A nanobody against an XRE family transcriptional regulator

The target was an XRE family transcriptional regulator from Bacillota, possibly a single domain of it; proteins of this family typically bind DNA through a helix-turn-helix fold. The binder was a nanobody, a single antibody domain that reaches its target mainly through three loops, CDR1, CDR2 and CDR3. Residues of both chains are numbered sequentially from the first one shown.

Target sequence: MKNNQMEIKLKEIMDKQGMTIDELKRNVQIDPVLLDGMYNEGLFDDTKVGVQTISELMIALNISKINELVPKVK

Starting nanobody sequence: QVQLVESGGGLVQAGGSLRLSCAASGFTFSSYYLWWYRQAPGKEREWVAAISASGSRTWYADSVKGRFTISRDNAKNTVYLQMNSLKPEDTAVYYCNVQIEVEPLDFKEYWGQGTQVTVSA

Modelled complex:
Amino acid sequence: MKNNQMEIKLKEIMDKQGMTIDELKRNVQIDPVLLDGMYNEGLFDDTKVGVQTISELMIALNISKINELVPKVK
Amino acid sequence: QVQLVESGGGLVQAGGSLRLSCAASGFTFSSYYLWWYRQAPGKEREWVAAISASGSRTWYADSVKGRFTISRDNAKNTVYLQMNSLKPEDTAVYYCNVQIEVEPLDFKEYWGQGTQVTVSA
Repeated sequence: MKNNQMEIKLKEIMDKQGMTIDELKRNVQIDPVLLDGMYNEGLFDDTKVGVQTISELMIALNISKINELVPKVK
Repeated sequence: QVQLVESGGGLVQAGGSLRLSCAASGFTFSSYYLWWYRQAPGKEREWVAAISASGSRTWYADSVKGRFTISRDNAKNTVYLQMNSLKPEDTAVYYCNVQIEVEPLDFKEYWGQGTQVTVSA
């Protein structure tokens, strides 16, 4: 297992908003396999997911603070 | 040092137009998404619009869709907000914002000082 895994609160935020994974997939240009993994496992590989992907998720989830989505970011 | 400087605000009658600018320096502007926010007195800050790093994708709050247009010029390190069909409820201080990864997993949030937009009835 690589130590590149980062926590992401994608499912928790989506659940609070009543957003489904299918709705998210329609609203972002992110690999749906990558989205499924982040949603189901609450983790992402930080060598494959960067600031542009995180920024697009923040927009889709209407959040203004990155540490709400990625709690280990300062 | 990272700096964002908004300009273009002013007093305008309802139905009028303004174009806001945000001049950026101190980071690789073309690598980052940019946001516009606004804050009216006594209210919480509200997201208005966002634009992708290349400028190819844009997003808008429902309250401004069809009236506001965000754009960017990466050669000039500047993001713009064209505001048309202005309403009194658009009255606010407008801020640009960027989230910059300064180290791996260390993101810094930067804000401009804002520019006042006042829309009279």

Every structure and every binding outcome described here was computed by a model; none was measured. Each candidate was compared with the incumbent, the best design so far, and replaced it only when predicted to bind better.

The site combined helical residues of the target, among them V51, Q52, I54, S55, E56, M58, I59 and I66, with two strand residues, M6 and F44, and loop residues such as D46, S64 and K65. In the starting model, the binder's Y33 and W35 (CDR1) and W59 (CDR2) packed around the target's I59, while R57 (CDR2) formed a salt bridge with the target's E56. From CDR3, Q99 hydrogen-bonded to the backbone of S64, L105 lay against M6, F107 met V51, I66 and V73, and E109 formed a salt bridge with K65.

The first candidate carried Q99L, in CDR3, and was predicted to outperform the starting design by a wide margin. The old glutamine had hydrogen-bonded to the backbone of the target's S64. The new leucine gave up that bond and packed on V51 and I66 instead. Both are greasy side chains, so a nonpolar partner probably suited them better than an amide. L99 was carried forward.

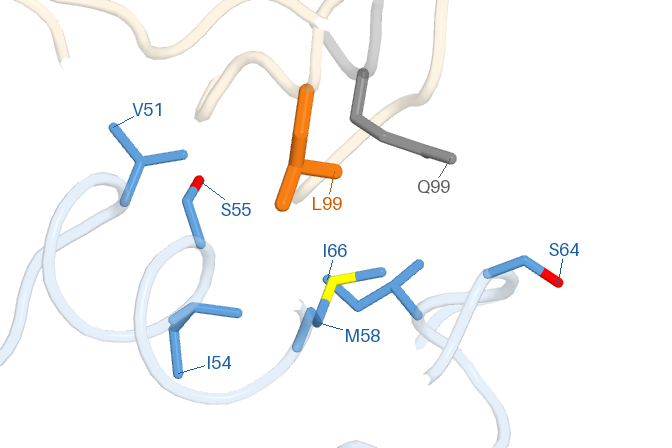
Close-up of Q99L with the target's V51, I54, S55, M58, S64 and I66; the old side chain is gray, the new one orange and the target's residues blue. Here and below, any dashes link polar atoms that lie close in one sampled model; the text counts only contacts that most of the models share.

With L99F+L105Y introduced, the predicted affinity of the binder for the target fell sharply. F99 kept its contact with the target's I66 but exchanged V51 for M58. Y105 gained hydrogen bonds around N4, Q5 and D46, while its packing on F44 disappeared. Elsewhere, the binder's Y33 lost I59 and F107 lost I54. The added polar contacts evidently did not make up for the rest, but the pair alone could not show which swap did the harm. The incumbent kept both leucines.

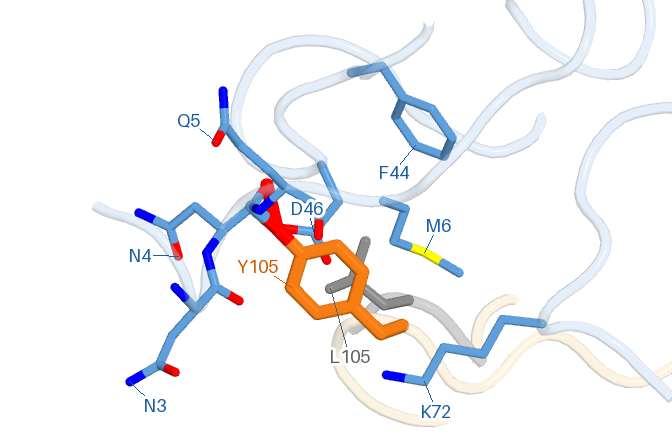
Close-up of L105Y with the target's N3, N4, Q5, M6, F44, D46 and K72.

With L99F in place by itself, binding to the target was again predicted to be far weaker than for the incumbent. F99 made the same exchange, M58 for V51, and the unchanged L105 lost its packing on the target's N4 and F44. The ring was probably too bulky for the space leucine had filled. This swap alone was therefore enough for a large predicted loss, although what Y105 had added remained unknown. L99 stayed.

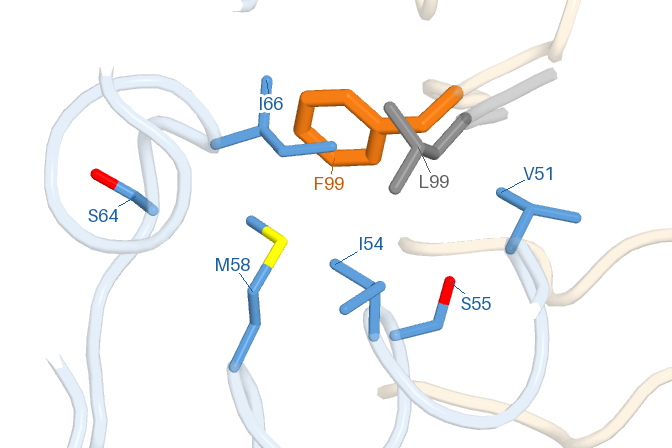
Close-up of L99F with the target's V51, I54, S55, M58, S64 and I66.

With P104L+L105I, binding came out about equal to the incumbent in the prediction. P104 had only brushed the target's D46, and L104 settled on nothing. L105 had packed on N4, M6, F44 and D46, whereas I105 held only D46. So much contact lost for so little predicted change suggests that the packing at 105 contributed little, though two swaps together could have masked each other. Neither was adopted.

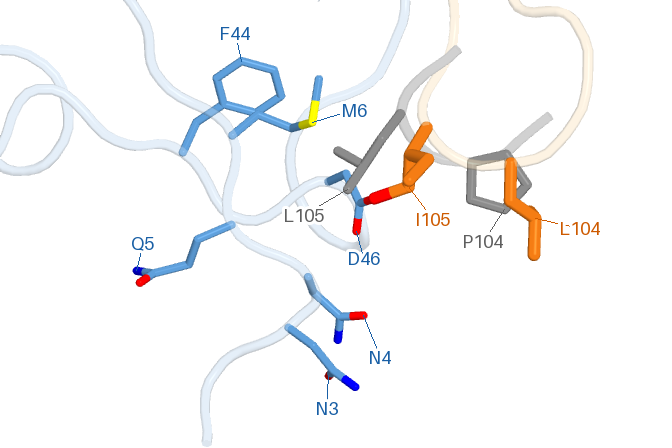
Close-up of P104L+L105I with the target's N3, N4, Q5, M6, F44 and D46.

By the model's reckoning, the E109N variant was a weaker binder than the incumbent. E109, near the end of CDR3, had packed on the target's I66 and hydrogen-bonded to its backbone. N109 only grazed that residue. Asparagine is one carbon shorter, which probably left it short of the helix. E109 was retained.

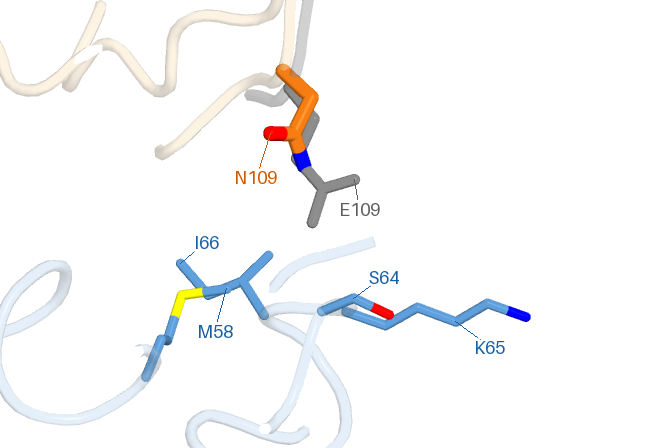
Close-up of E109N with the target's M58, S64, K65 and I66.

L99I was the next candidate, and it was predicted to match the incumbent. I99 still packed on the target's V51 and I66 and added M58, while the binder's W59 lost its contact with E56. Isoleucine is as greasy as leucine and much the same size, which probably explains why the two were interchangeable here. A tie changed nothing, so L99 remained.

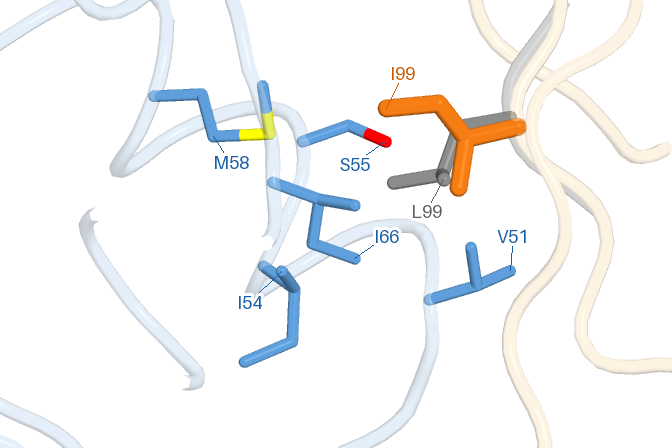
Close-up of L99I with the target's V51, I54, S55, M58 and I66.

With E101W introduced, the predicted affinity for the target dropped by a large amount. E101, in CDR3, had sat close to the target's D46, two negative charges side by side. The tryptophan removed that clash but touched D46 and V51 only lightly, and contacts elsewhere went missing: the binder's W59 with E56, and L105 with F44. Its bulk may have disturbed the neighboring loop. E101 was kept.

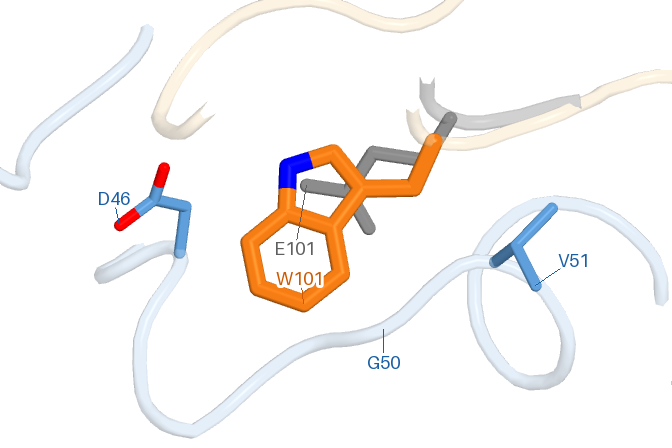
Close-up of E101W with the target's D46, G50 and V51.

With E101L in place, binding to the target was predicted to be weaker than for the incumbent, though not by the wide margin seen with tryptophan. L101 skimmed the target's V51. L99 gained packing on I54, while L105 again lost F44. Removing the like charge near D46 had now failed to help twice, so that repulsion was probably not costing much. The glutamate stayed once more.

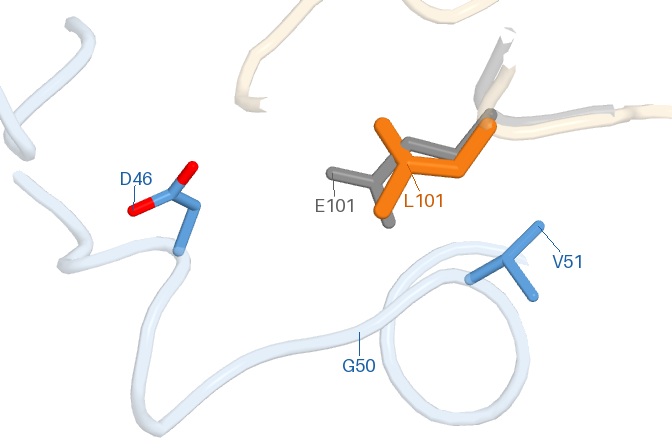
Close-up of E101L with the target's D46, G50 and V51.

With E109Q, binding came out stronger than for the incumbent in the prediction. Q109 kept the packing on the target's I66 and the hydrogen bond to its backbone, then added a bond to the backbone of S64 and packing on K65. The binder's F107 lost I66. Glutamine is as long as glutamate but uncharged, and that combination of reach and neutrality probably suited a spot where backbone groups were the partners. Q109 joined L99 in the incumbent.

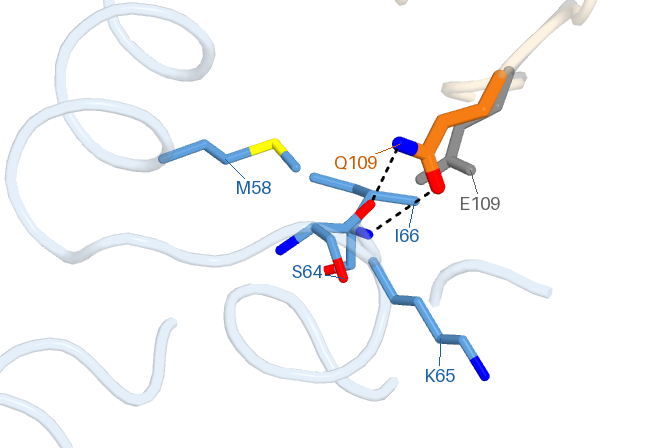
Close-up of E109Q with the target's M58, S64, K65 and I66.

By the model's reckoning, the R57Q+L105N variant was a far weaker binder than the incumbent. R57 had formed a salt bridge with the target's E56, hydrogen-bonded to the backbone of N27 and packed on Q29; Q57 merely touched Q29 and E56. N105 gained hydrogen bonds to D46 but lost N4 and F44. The missing positive charge opposite E56 is a likely contributor, but the swaps were not separated. Both were dropped.

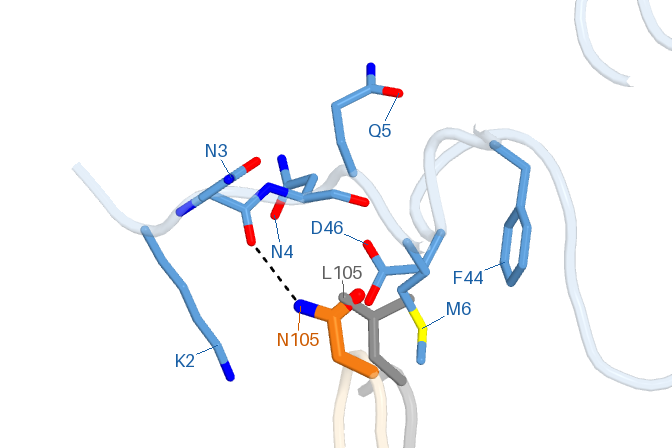
Close-up of L105N with the target's K2, N3, N4, Q5, M6, F44 and D46.

L99E followed, and it was predicted to fall far short of the incumbent. L99 had by now packed on the target's V51, I54 and I66. E99 lost all three, hydrogen-bonding to S55 and packing on M58 instead. A charged side chain was probably a poor tenant among greasy ones, and a single new hydrogen bond did not compensate. L99 held its place.

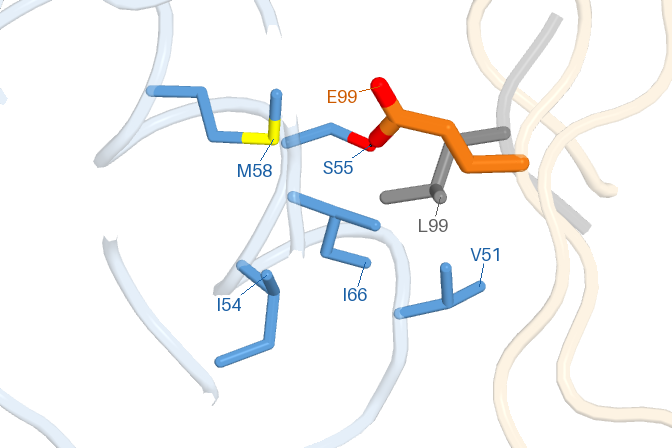
Close-up of L99E with the target's V51, I54, S55, M58 and I66.

With Y33K+L105F introduced, the predicted affinity for the target fell steeply. Y33, in CDR1, had packed on the target's Q52, S55, E56 and I59 and hydrogen-bonded to E56. The model could not place this variant reliably, so the new contacts of K33 and F105 cannot be read, nor can the loss be assigned to either. Y33 and L105 were kept.

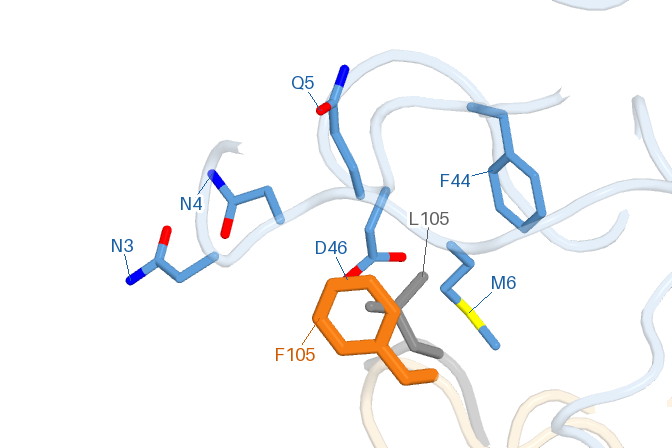
Close-up of L105F with the target's N3, N4, Q5, M6, F44 and D46.

With V102L+L105G in place, binding to the target was predicted to be stronger than for the incumbent. Residue 102 had no lasting contact with the target before or after. G105 gave up most of what L105 had touched, keeping only a faint contact with M6 and D46. Nearby, the side chain of E101 now hydrogen-bonded to the backbone of V51, P104 packed on D46 and F107 reached G50. Those gains may matter, but the contacts do not show which swap brought them. L102 and G105 were both carried forward.

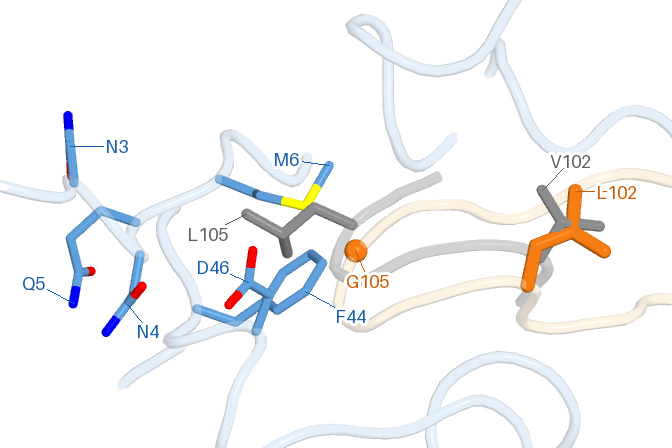
Close-up of V102L+L105G with the target's N3, N4, Q5, M6, F44 and D46.

With Y33E+G105H, binding came out far weaker than for the incumbent in the prediction. E33 only grazed the four target residues that Y33 had packed against, and its hydrogen bond to E56 was gone. H105 packed on N4, M6 and D46 and hydrogen-bonded to D46. Placing a negative charge beside the target's E56 was probably unfavorable, but the two swaps were tried only together. The incumbent kept Y33 and G105.

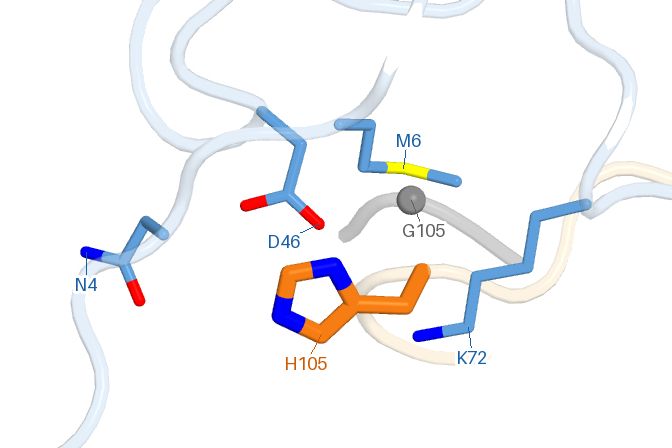
Close-up of G105H with the target's N4, M6, D46 and K72.

By the model's reckoning, the S31Q variant was about as good a binder as the incumbent. In CDR1, residue 31 met the target's Q52 through a hydrogen bond from its own backbone, and that bond survived the swap. Since the side chain was not making the contact, changing it probably mattered little. S31 stayed.

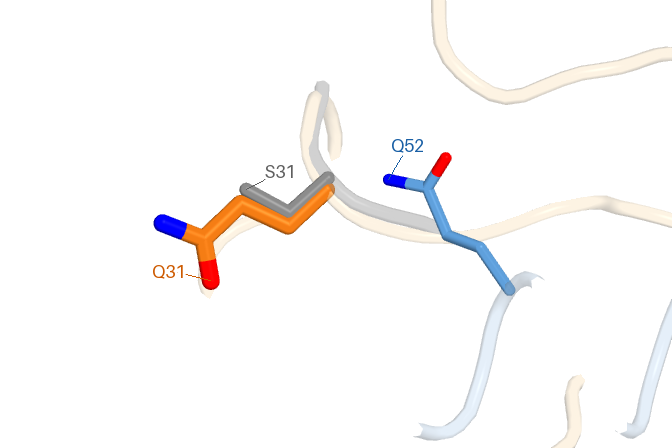
Close-up of S31Q with the target's Q52.

L99D came next, and it was predicted to be far inferior to the incumbent. D99 barely reached the target's V51 and M58, and the packing on I54 and I66 was gone. Farther off, R57 lost its bond to the backbone of N27 and Q109 its bond to that of I66. As with glutamate, a charge probably sat badly in this greasy spot. The leucine was retained.

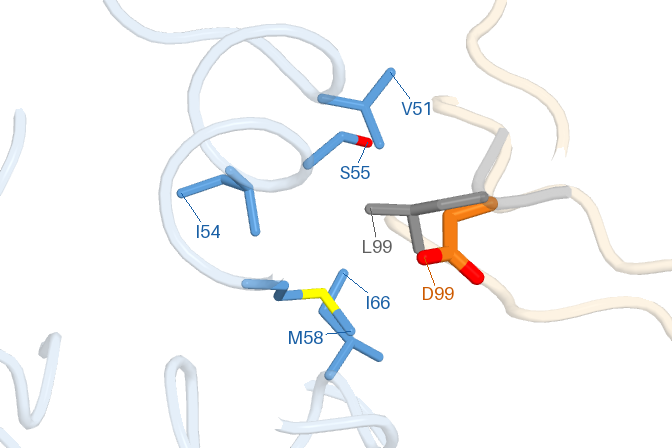
Close-up of L99D with the target's V51, I54, S55, M58 and I66.

With A53I+G105A introduced, the predicted affinity for the target held steady. I53, in CDR2, packed on the target's Q52, which A53 had scarcely met, and A105 packed on M6, F44 and D46. Against this, the backbone bond from S31 to Q52 was lost, as was the packing of F107 on F44. The gains and losses may have balanced. Neither swap was taken up.

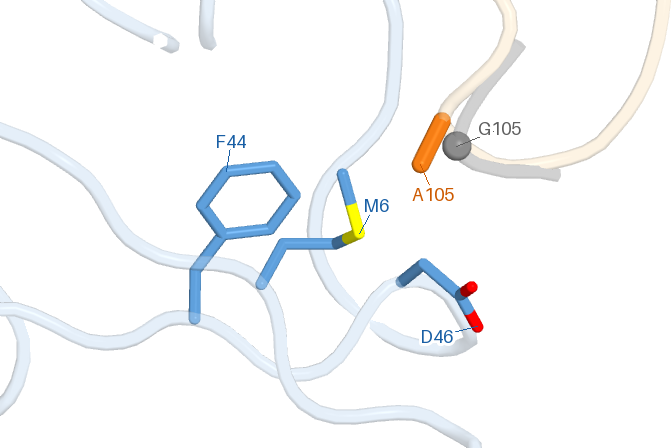
Close-up of G105A with the target's M6, F44 and D46.

With F107D in place, binding to the target was predicted to be far weaker than for the incumbent. F107 had packed on the target's F44, G50, V51, I54 and V73, the broadest set of contacts in CDR3. D107 did no more than brush K74. L102 moved onto F44, G50 and V51, but E101 lost V51 and P104 lost D46. A small charged residue probably could not replace a large aromatic one among mostly nonpolar neighbors. F107 was kept.

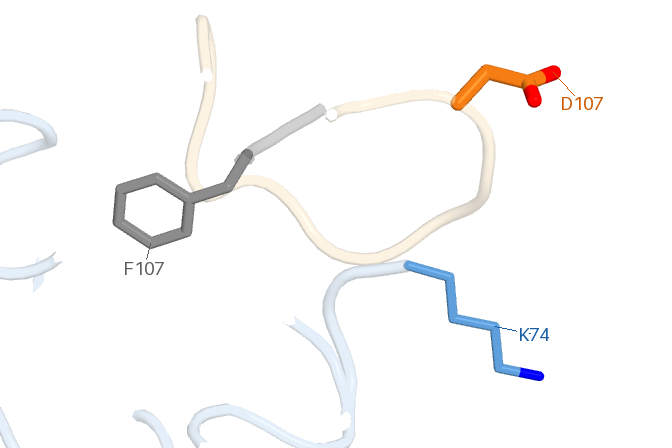
Close-up of F107D with the target's K74, the old binder laid onto the new pose.

With L99G, binding came out far weaker than for the incumbent in the prediction. The modelled pose was too uncertain for contacts to be read. Glycine has no side chain to cover the target's V51, I54 and I66, which is probably part of the reason. L99 stayed in place.

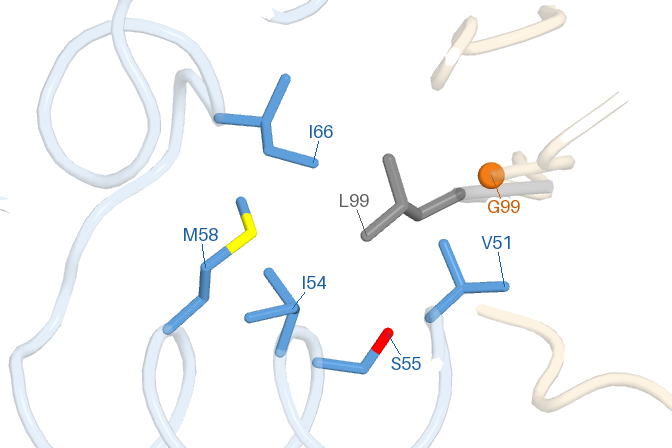
Close-up of L99G with the target's V51, I54, S55, M58 and I66.

The overall best was therefore the design carrying Q99L+E109Q+V102L+L105G, predicted to bind far better than the starting nanobody.

Final nanobody sequence: QVQLVESGGGLVQAGGSLRLSCAASGFTFSSYYLWWYRQAPGKEREWVAAISASGSRTWYADSVKGRFTISRDNAKNTVYLQMNSLKPEDTAVYYCNVLIELEPGDFKQYWGQGTQVTVSA

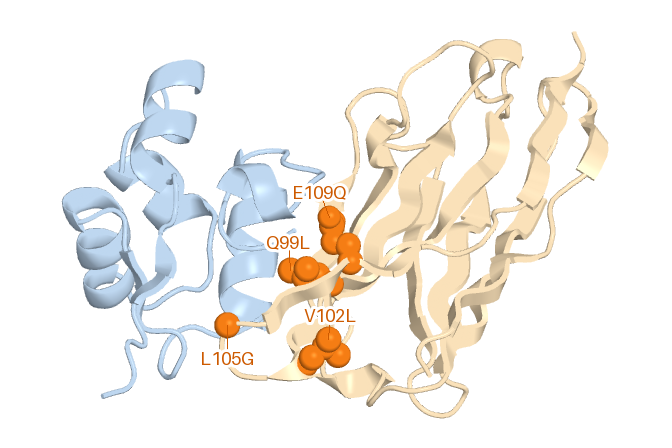
The whole final complex, with the target in pale blue, the binder in pale orange and the side chains that differ from the start as orange spheres.

Taken together, the predictions favor a binder that places a medium-sized, greasy side chain at position 99, against the target's V51, I54 and I66. Leucine and isoleucine served equally well there; glutamine was much poorer, and phenylalanine, glutamate, aspartate and glycine were all to be avoided. Position 107 favors a large aromatic residue over aspartate, the only alternative tried. Position 109 favors a side chain long enough to reach the backbone of S64 and I66, preferably uncharged: glutamine ranked above glutamate, and the shorter asparagine below both. At 101, glutamate is best left alone, since neither leucine nor tryptophan improved on it, despite the nearby D46.

Other lessons are less certain. Y33 and R57 appear to hold the ground around the target's E56, the tyrosine by packing and a hydrogen bond, the arginine by its positive charge, but each was changed only alongside position 105. That position seems to need no large side chain: glycine was part of a predicted improvement and alanine part of a tie, while extra hydrogen bonds to D46 never accompanied a gain. The side chain at 31 looks free to vary, at least from serine to glutamine.